# Design review: a minibinder against a PTS EIIA type-2 domain

## The starting design and its footprint

The target was a PTS EIIA type-2 domain-containing protein from Schleiferilactobacillus, and the starting design was a 94-residue minibinder.

Target sequence: MRIDVYPTTTIGFRPTLTAVGAYLAARGIVPSASVFCETALAREQLGSTSIGAGLMVPHYMAAGFTPARLVLVPIHADASWAGVDGEPIQLLLITCFDPAMPQPAFRDLLRALADPNNGARLIQTPDAELAAVAAKMMKMEDNNGLN

Starting design: MNIEELIKKLKELEDSGKFLLRYYYDPKENALVVLIFPIFEDSPEELAGKPIHSLPIKIKPDEIDFDFDLKNSKAKIITEEEAEAILKKIKEEN

Structure prediction before any mutation:
């Protein structure tokens, strides 16, 4: 599992995906900014990945994509788009993975986010600490034994 | 679908490990609101003839509203523990 933190002041969902795609493409992780952006948007058209409370979980699914990658995108703009509950989006958790492979860490993360205190904690976490806090959430159910 | 059937279905979705359930409380109507999200590309489900994700469901002892306008409501996010207590009361009052 790889974890990136990409804080941004970019305004708008598609421009933000394009910026993240450019960042990943420059590192040889995805083919191009446009492939990344259009792939994530195609998934979004099947149903919003907004999970309320300022969180959104875009999916970049690509055959053979390994290791799986979480790109955390704190939104530091004055205005952002609204999620399904009307709250402005404050954090993207972009999951990048091979859909043919099991993803237990991402499942653990999303189960932890069912508790709104965990989402609030991520949003309030400084950018420099965010990767470590998110990594703990991917392991919290195993450590607590509460599955 | 009646209240008991809905509560059973919500429990099944949660226990499957394939869905995230997000809960809100609407103080205006003293009602529970549920959002249901698939975890990754697990198979989509339909409820009341609509895709599950992006379907805010308002639940009261005497009413289920599958078209609740969550965005324009005063509903507030609550914990799973708080939501379980409300569901228990709804089931008892149904």
């Amino acid at each position: 599992m790889r974890i990136d933190v990409y804080p941004t002041t970019t305004i708008g969902f598609r421009p933000t995906l394009t910026a993240v795609g450019a960042y990943l493409a420059a590192r040889g992780i995805v083919p191009s900014a446009s492939v990344f952006c259009e792939t994530a948007l195609a998934r979004e058209q099947l149903g919003s990945t907004s999970i309320g409370a300022g969180l959104m979980v875009p999916h970049y699914m690509a055959a053979g994509f390994t290791p799986a990658r979480l790109v955390l995108v704190p939104i530091h703009a004055d205005a952002s788009w609204a999620g399904v509950d009307g709250e402005p989006i404050q954090l993207l958790l972009i999951t990048c993975f091979d859909p043919a492979m099991p993803q237990p860490a991402f499942r653990d993360l999303l189960r932890a986010l069912a508790d709104p205190n965990n989402g609030a904690r991520l949003i309030q976490t400084p950018d420099a600490e965010l990767a470590a806090v998110a990594a703990k959430m991917m392991k919290m159910e195993d450590n607590n034994g509460l599955n | 679908m009646n209240i008991e059937e809905l509560i059973k279905k919500l429990k099944e979705l949660e226990d499957s490990g394939k869905f995230l359930l997000r809960y809100y409380y609407d103080p205006k109507e003293n009602a529970l609101v549920v959002l249901i999200f698939p975890i990754f590309e697990d198979s989509p489900e339909e409820l009341a003839g609509k895709p599950i994700h992006s379907l805010p469901i308002k639940i009261k002892p005497d009413e289920i509203d599958f078209d609740f306008d969550l965005k324009n409501s005063k509903a507030k996010i609550i914990t799973e523990e708080e939501a379980e207590a409300i569901l228990k009361k709804i089931k008892e009052e149904n």

The binder's first strand lay across the site, with L20 against target L110, L113 and A114. Its R22 hydrogen-bonded to the target backbone at I51 and L113, and its Y24 to target D85. On the second strand, binder F37 covered target S50, I51 and V84. The following loop placed I39 and F40 against the target helix bearing R107 and L110, while binder E41 formed a salt bridge with target R43.

All structures and outcomes here are model predictions, untested by experiment. Each step was made from the running best and compared with it, and swaps always name binder residues.

## The central strands and flanking loops

Step 1 made L20S/I39K, and predicted affinity fell sharply. Binder L20 and I39 had flanked target L110 with nonpolar side chains. The variant could not be placed reliably, so its contacts are unknown, but a small hydroxyl and a positive charge probably suited that surface poorly, especially with target R107 nearby. The starting design was retained.

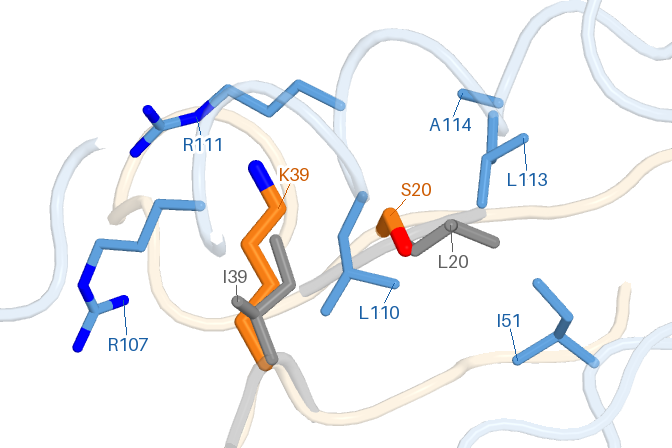
L20S/I39K laid onto the earlier pose near target I51, R107, L110 and L113, with old side chains gray, new ones orange and target residues blue. Throughout, dashed lines are the polar contacts of just the one model drawn; some don't hold up in repeat predictions, and the text doesn't count them.

With E41S/T79Y in step 2, computed binding went down, and the pair was dropped. Serine gave up the salt bridge to target R43, while the loop tyrosine settled against target P116 and hydrogen-bonded to N117, residues that threonine had only grazed. The binder also shifted, and its I39 left target R107. The new contacts apparently did not offset these changes.

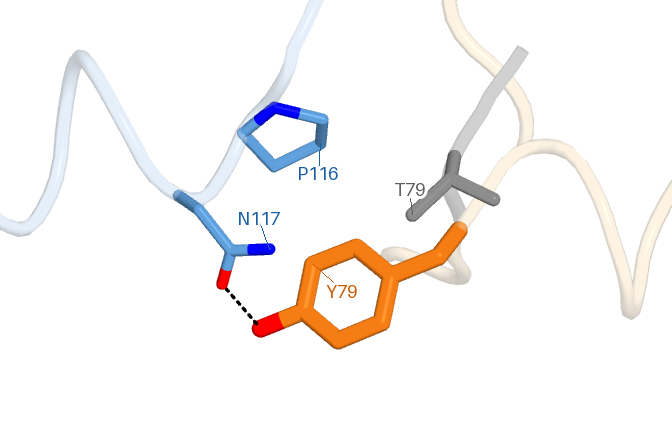
T79Y beside target P116 and N117.

Step 3, L70Y/T79N, had a strongly negative predicted effect and was discarded. Tyrosine rested on target D85 as leucine had, and asparagine lost the faint contact with target P116 and N117. Binder K71 left target G86, and binder I39 traded contact with target R107 for a backbone hydrogen bond to H59. These modest changes do not explain so large a loss.

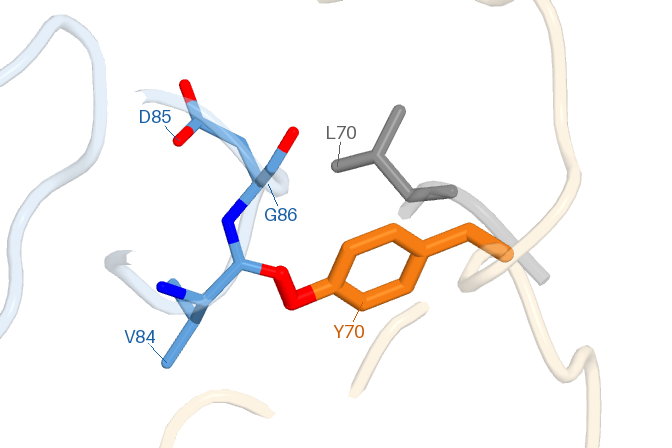
L70Y beside target V84, D85 and G86.

Y24Q/F40I followed in step 4, and predicted affinity dropped steeply. Binder Y24 had lain against target D85, and F40 had occupied a broad patch including target H59, F97, F106 and L110. No dependable pose emerged. Losing both rings may have removed too much contact surface, though their shares cannot be separated. The starting design remained the running best.

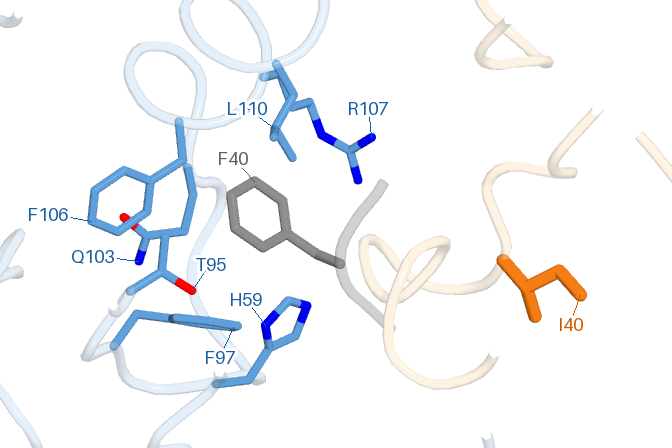
F40I laid onto the earlier pose among target H59, F97, F106, R107 and L110.

## The first helix and the neighboring interface

In step 5, N2S/E14D raised predicted affinity and became the running best. Binder position 2 had no lasting target contact before or after. On the first helix, however, D14 formed a salt bridge with target R111 that glutamate had not, perhaps because the shorter side chain held its charge in a better place. Binder L20 and F37 also gained target I51 and T49, respectively, and binder K71 exchanged contact with target G86 for a backbone hydrogen bond with V84.

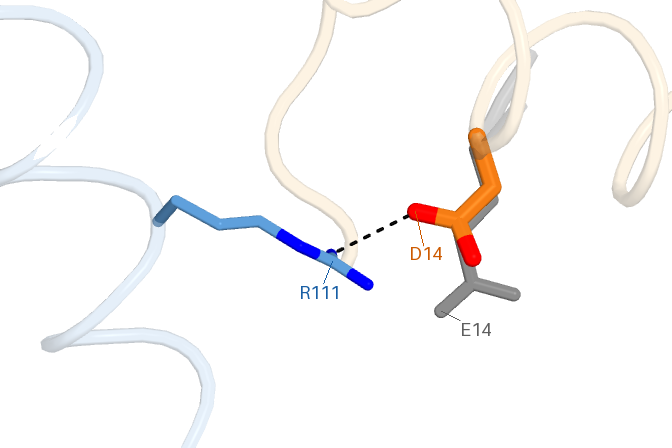
E14D with target R111.

Step 6 introduced L21F/Y24L, and computed binding went far down, so neither swap was kept. Binder position 21 only brushed target A114 with either side chain. Leucine at 24, lacking both ring and hydroxyl, lost target D85 altogether, and the bond between binder K71 and target V84 disappeared. A weaker hold on that target loop is the likelier cause.

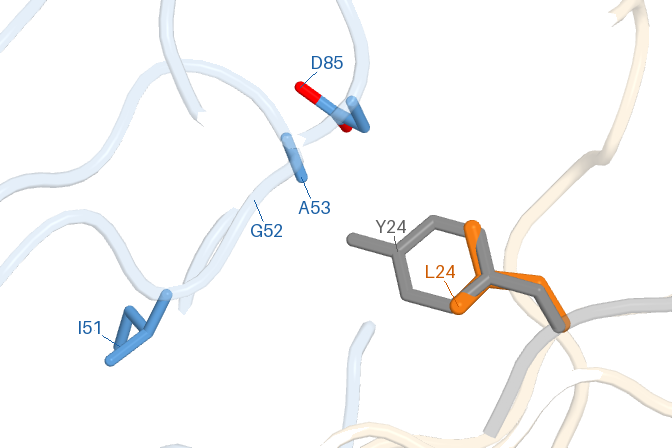
Y24L near target I51, G52, A53 and D85.

The predicted effect of D14E/I39F in step 7 was negative, and the pair was set aside. Restoring glutamate removed the salt bridge to target R111, while phenylalanine met the same target residues as isoleucine, R107 and L110. This fits a preference for the shorter acid at binder position 14, although the bulkier ring may also have carried a cost.

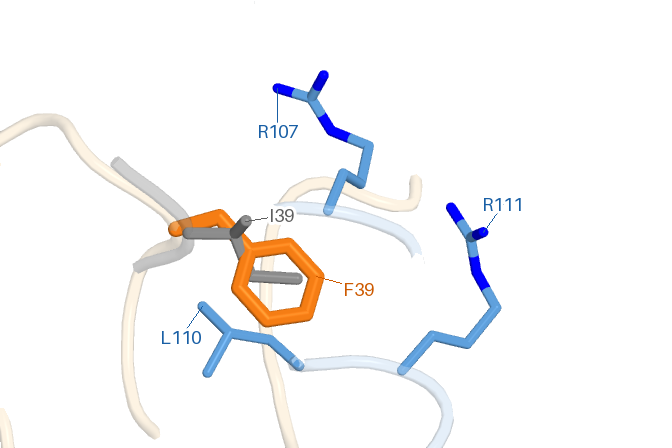
I39F beside target R107, L110 and R111.

After D14Y/F40T in step 8, predicted affinity fell, leaving the running best unchanged. Uncharged tyrosine only skimmed target R111, where aspartate had made a salt bridge. Binder F40 had been resting on target F97 and F106, whereas the small threonine just reached F97 and Q103. Either the lost charge pair or the lost nonpolar contact could account for the decline.

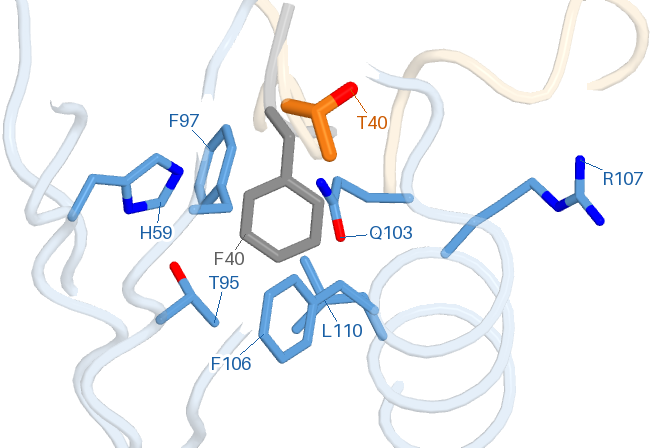
F40T with target F97, Q103, F106 and their neighbors.

## The strands and the target's loops

Step 9 made S43E/P56I, and computed binding went up, giving a new running best. Binder loop position 43 made no stable target contact in either form, and I56, on the third strand, lightly touched target V84. Elsewhere, binder G17, L20 and F37 gained contacts with target R111, L113 and L110, respectively, while L20 left target I51 and F40 left target F97 and F106. Replacing proline may have regularized the strand, but the direct contacts explain little.

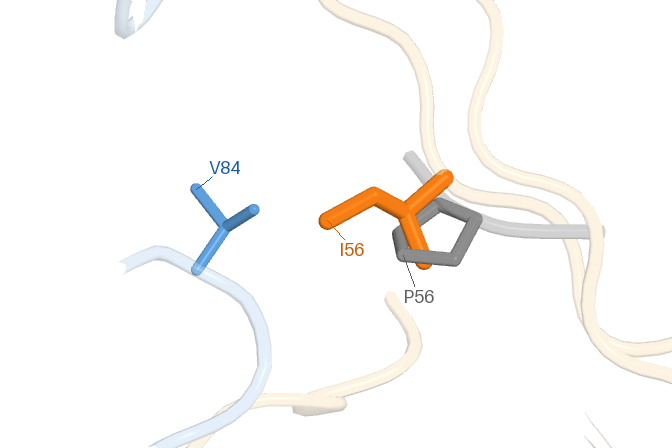
P56I beside target V84.

Step 10 repeated Y24Q/F40I on this background, and the predicted effect was again strongly negative. The variant had no reliable placement and was dropped. By then binder F40 leaned only on target R107, while Y24 still lay against and hydrogen-bonded to target D85. Together with the milder loss when F40T was present, this points toward Y24Q without isolating it.

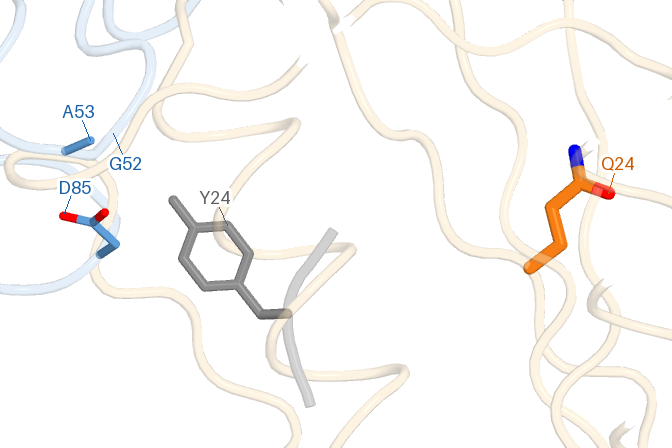
Y24Q laid onto the earlier pose near target G52, A53 and D85.

With Y24K/L70Y in step 11, predicted affinity fell a long way, and both swaps were rejected. Binder Y24 and L70 had shared target D85, with L70 also reaching V84, and the new complex was too uncertain to read. Lysine might seem a natural partner for aspartate, but its flexible chain offers no flat face. L70Y had also accompanied the large loss in step 3, so either swap could be responsible.

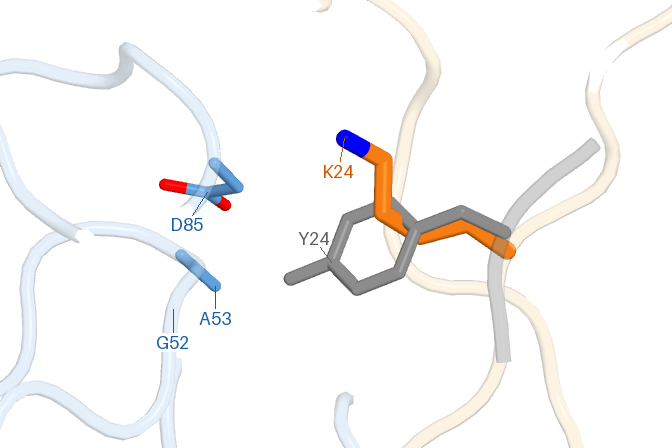
Y24K near target G52, A53 and D85.

R22G/E41K, step 12, sent computed binding sharply down and was not carried forward. Binder R22 had bonded to the target backbone at I51 and L113, and E41 had sat among target R43, H59 and M61. No trustworthy pose remained. Glycine removes the side-chain hydrogen-bond donors and can loosen a strand, while lysine would bring a positive charge toward target R43, so both plausibly hurt.

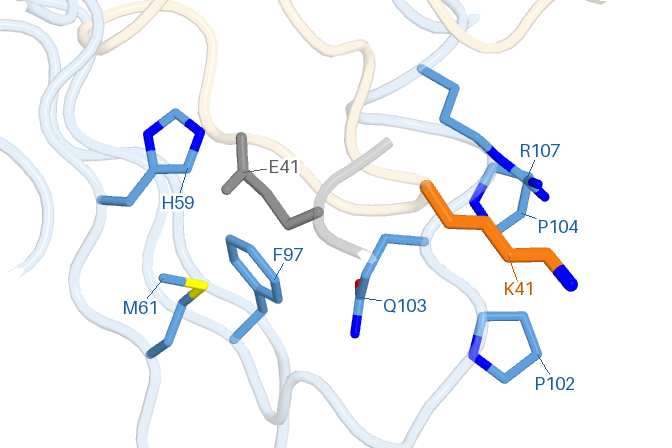
E41K laid onto the earlier pose near target H59, M61, F97, Q103 and R107.

Step 13 brought Y24W/E80V, and predicted affinity rose, making this the running best. Tryptophan gave up the hydrogen bond to target D85 but stayed against it and also reached target G52. On the second helix, valine met target A114, where glutamate had made no lasting contact. Binder D14 and F19 gained bonds to target R111 as G17 lost its own, and binder L35 and F37 left target V84 and L110. Added nonpolar contact at either swapped position may explain the gain.

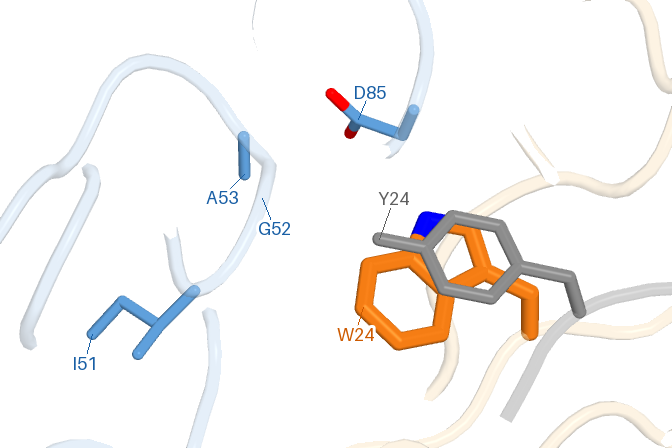
Y24W among target I51, G52, A53 and D85.

For D15L/L35G in step 14, the predicted effect was heavily negative, and the running best stood. Binder position 15, on the first helix, engaged the target in neither form. Glycine on the second strand removed the contact between binder L35 and target I51. The binder moved, its L20 leaving target L113 and its W24 leaving target G52, which suggests that L35 had supported the surrounding interface.

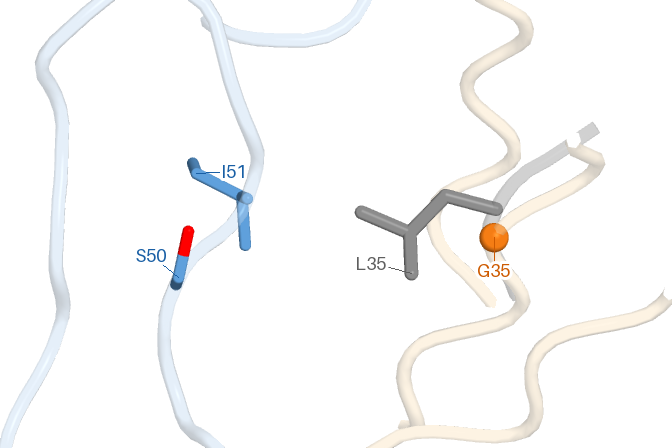
L35G beside target S50 and I51.

## The rim and center of the site

Step 15, S16T/T79R, left predicted affinity about the same and was not adopted. Neither serine nor threonine at binder helix position 16 held a target contact. Arginine at 79 replaced contact with target P116 by a salt bridge to target D115. That may have been an even trade, since exposed charge pairs compete with water and often add little.

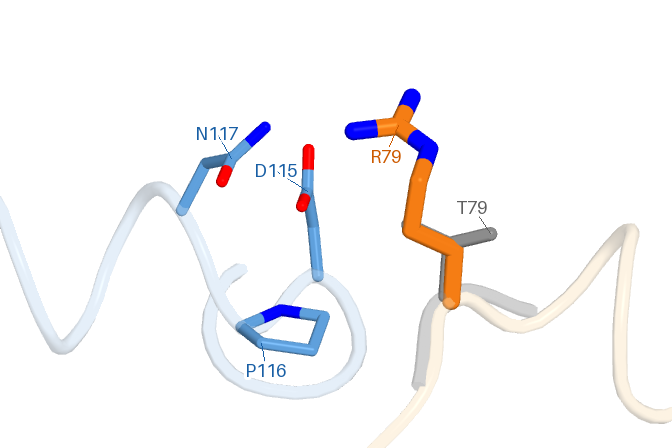
T79R with target D115, P116 and N117.

L20S/I39K returned in step 16, and computed binding again went far down, so it was discarded. Serine lost the leucine's contacts with target I51, L113 and A114. Lysine merely grazed target R111, where isoleucine had covered R107, L110 and R111. The pose shifted, and binder F19, F37 and F40 lost contacts too, consistent with a need for nonpolar side chains along this target helix.

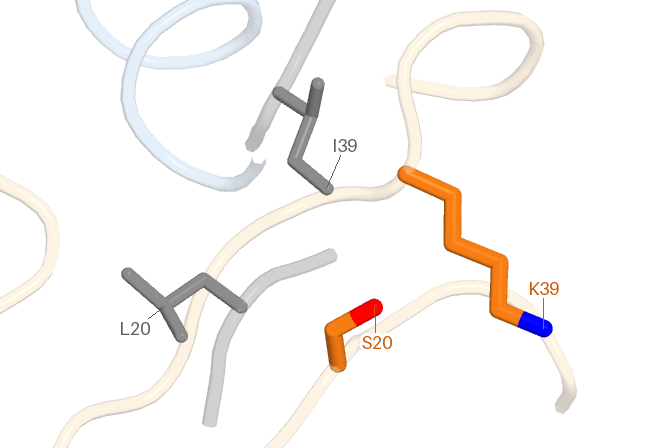
L20S/I39K with the old binder laid onto the new pose and no target residue close enough to draw.

In step 17, R22K/E41S produced essentially no change in computed binding, and the running best was retained. Lysine kept the hydrogen bond to the target backbone at I51 but not those at G52 and L113. Serine hydrogen-bonded to target R43 in place of the salt bridge, and binder F40 regained target F97. Both swaps seem to have preserved enough polar contact, which also cautions against blaming E41S alone for step 2.

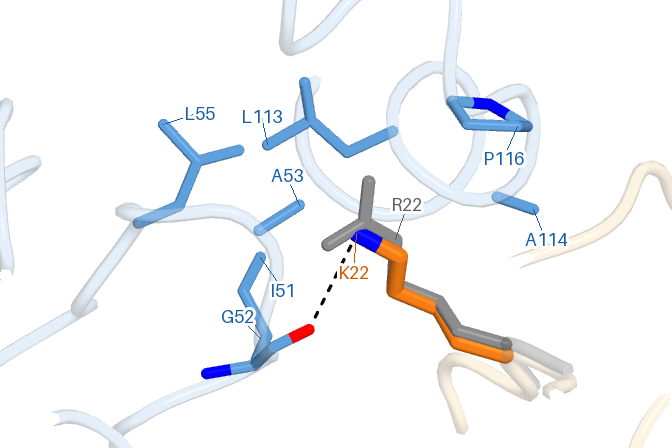
R22K among target I51, G52, A53, L113 and A114.

Step 18 made W24Y/E93S, and predicted affinity fell, so neither swap was kept. Binder position 93, on the second helix, had no persistent target contact either way. Tyrosine recovered the hydrogen bond to target D85 but lost target G52, as did binder R22, and binder F37 left target V57. This near reversal of step 13 suggests that the larger ring mattered more than the hydroxyl.

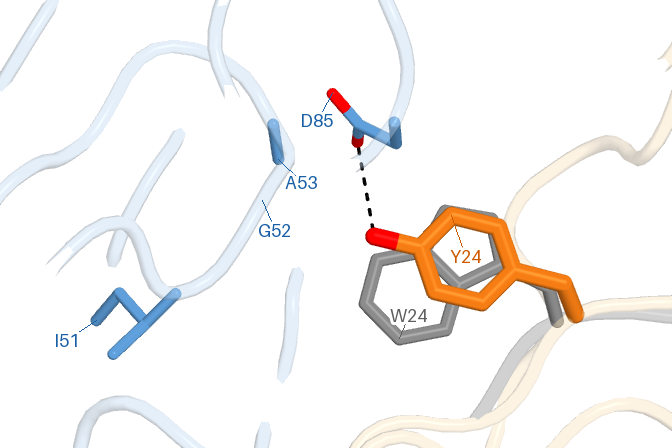
W24Y among target I51, G52, A53 and D85.

## The whole interface

The best design overall came from step 13 and carried N2S/E14D/Y24W/S43E/P56I/E80V. Its predicted affinity was far above that of the starting design, and its interface was modelled with confidence.

Final design: MSIEELIKKLKELDDSGKFLLRYWYDPKENALVVLIFPIFEDEPEELAGKPIHSLIIKIKPDEIDFDFDLKNSKAKIITVEEAEAILKKIKEEN

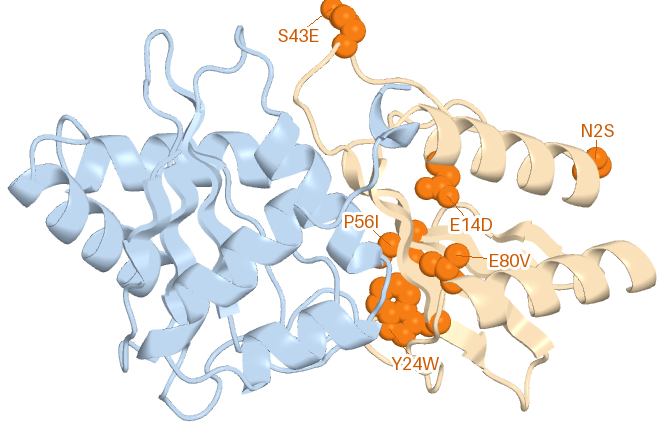
The final complex, with the target pale blue, the binder pale orange and side chains that differ from the start as orange spheres.

Because every step paired two swaps, preferences at single positions remain inferences. At the center, the predictions favored a nonpolar binder face: L20, L35 and F37 around target I51, with L20 and I39 along the target helix from R107 to A114. At binder position 24 they favored a large aromatic ring between target G52 and D85, with tryptophan ahead of tyrosine.

Around that center, they favored aspartate at binder position 14 for target R111, a long hydrogen-bond donor at 22 for the target backbone at I51, and a partner for target R43 at 41. Arginine and glutamate filled the latter two roles, though lysine and serine together did about as well. Binder I56 and V80 arrived with gains and added nonpolar contact at target V84 and A114, while position 79 accepted threonine or arginine.

The predictions argued against trimming binder position 22 or 35 to glycine, pairing serine at 20 with lysine at 39, and placing lysine at 41 near the target's arginines. Every variant with a smaller residue at 40 or tyrosine at 70 also lost predicted affinity, and every one without an aromatic ring at 24 lost it heavily.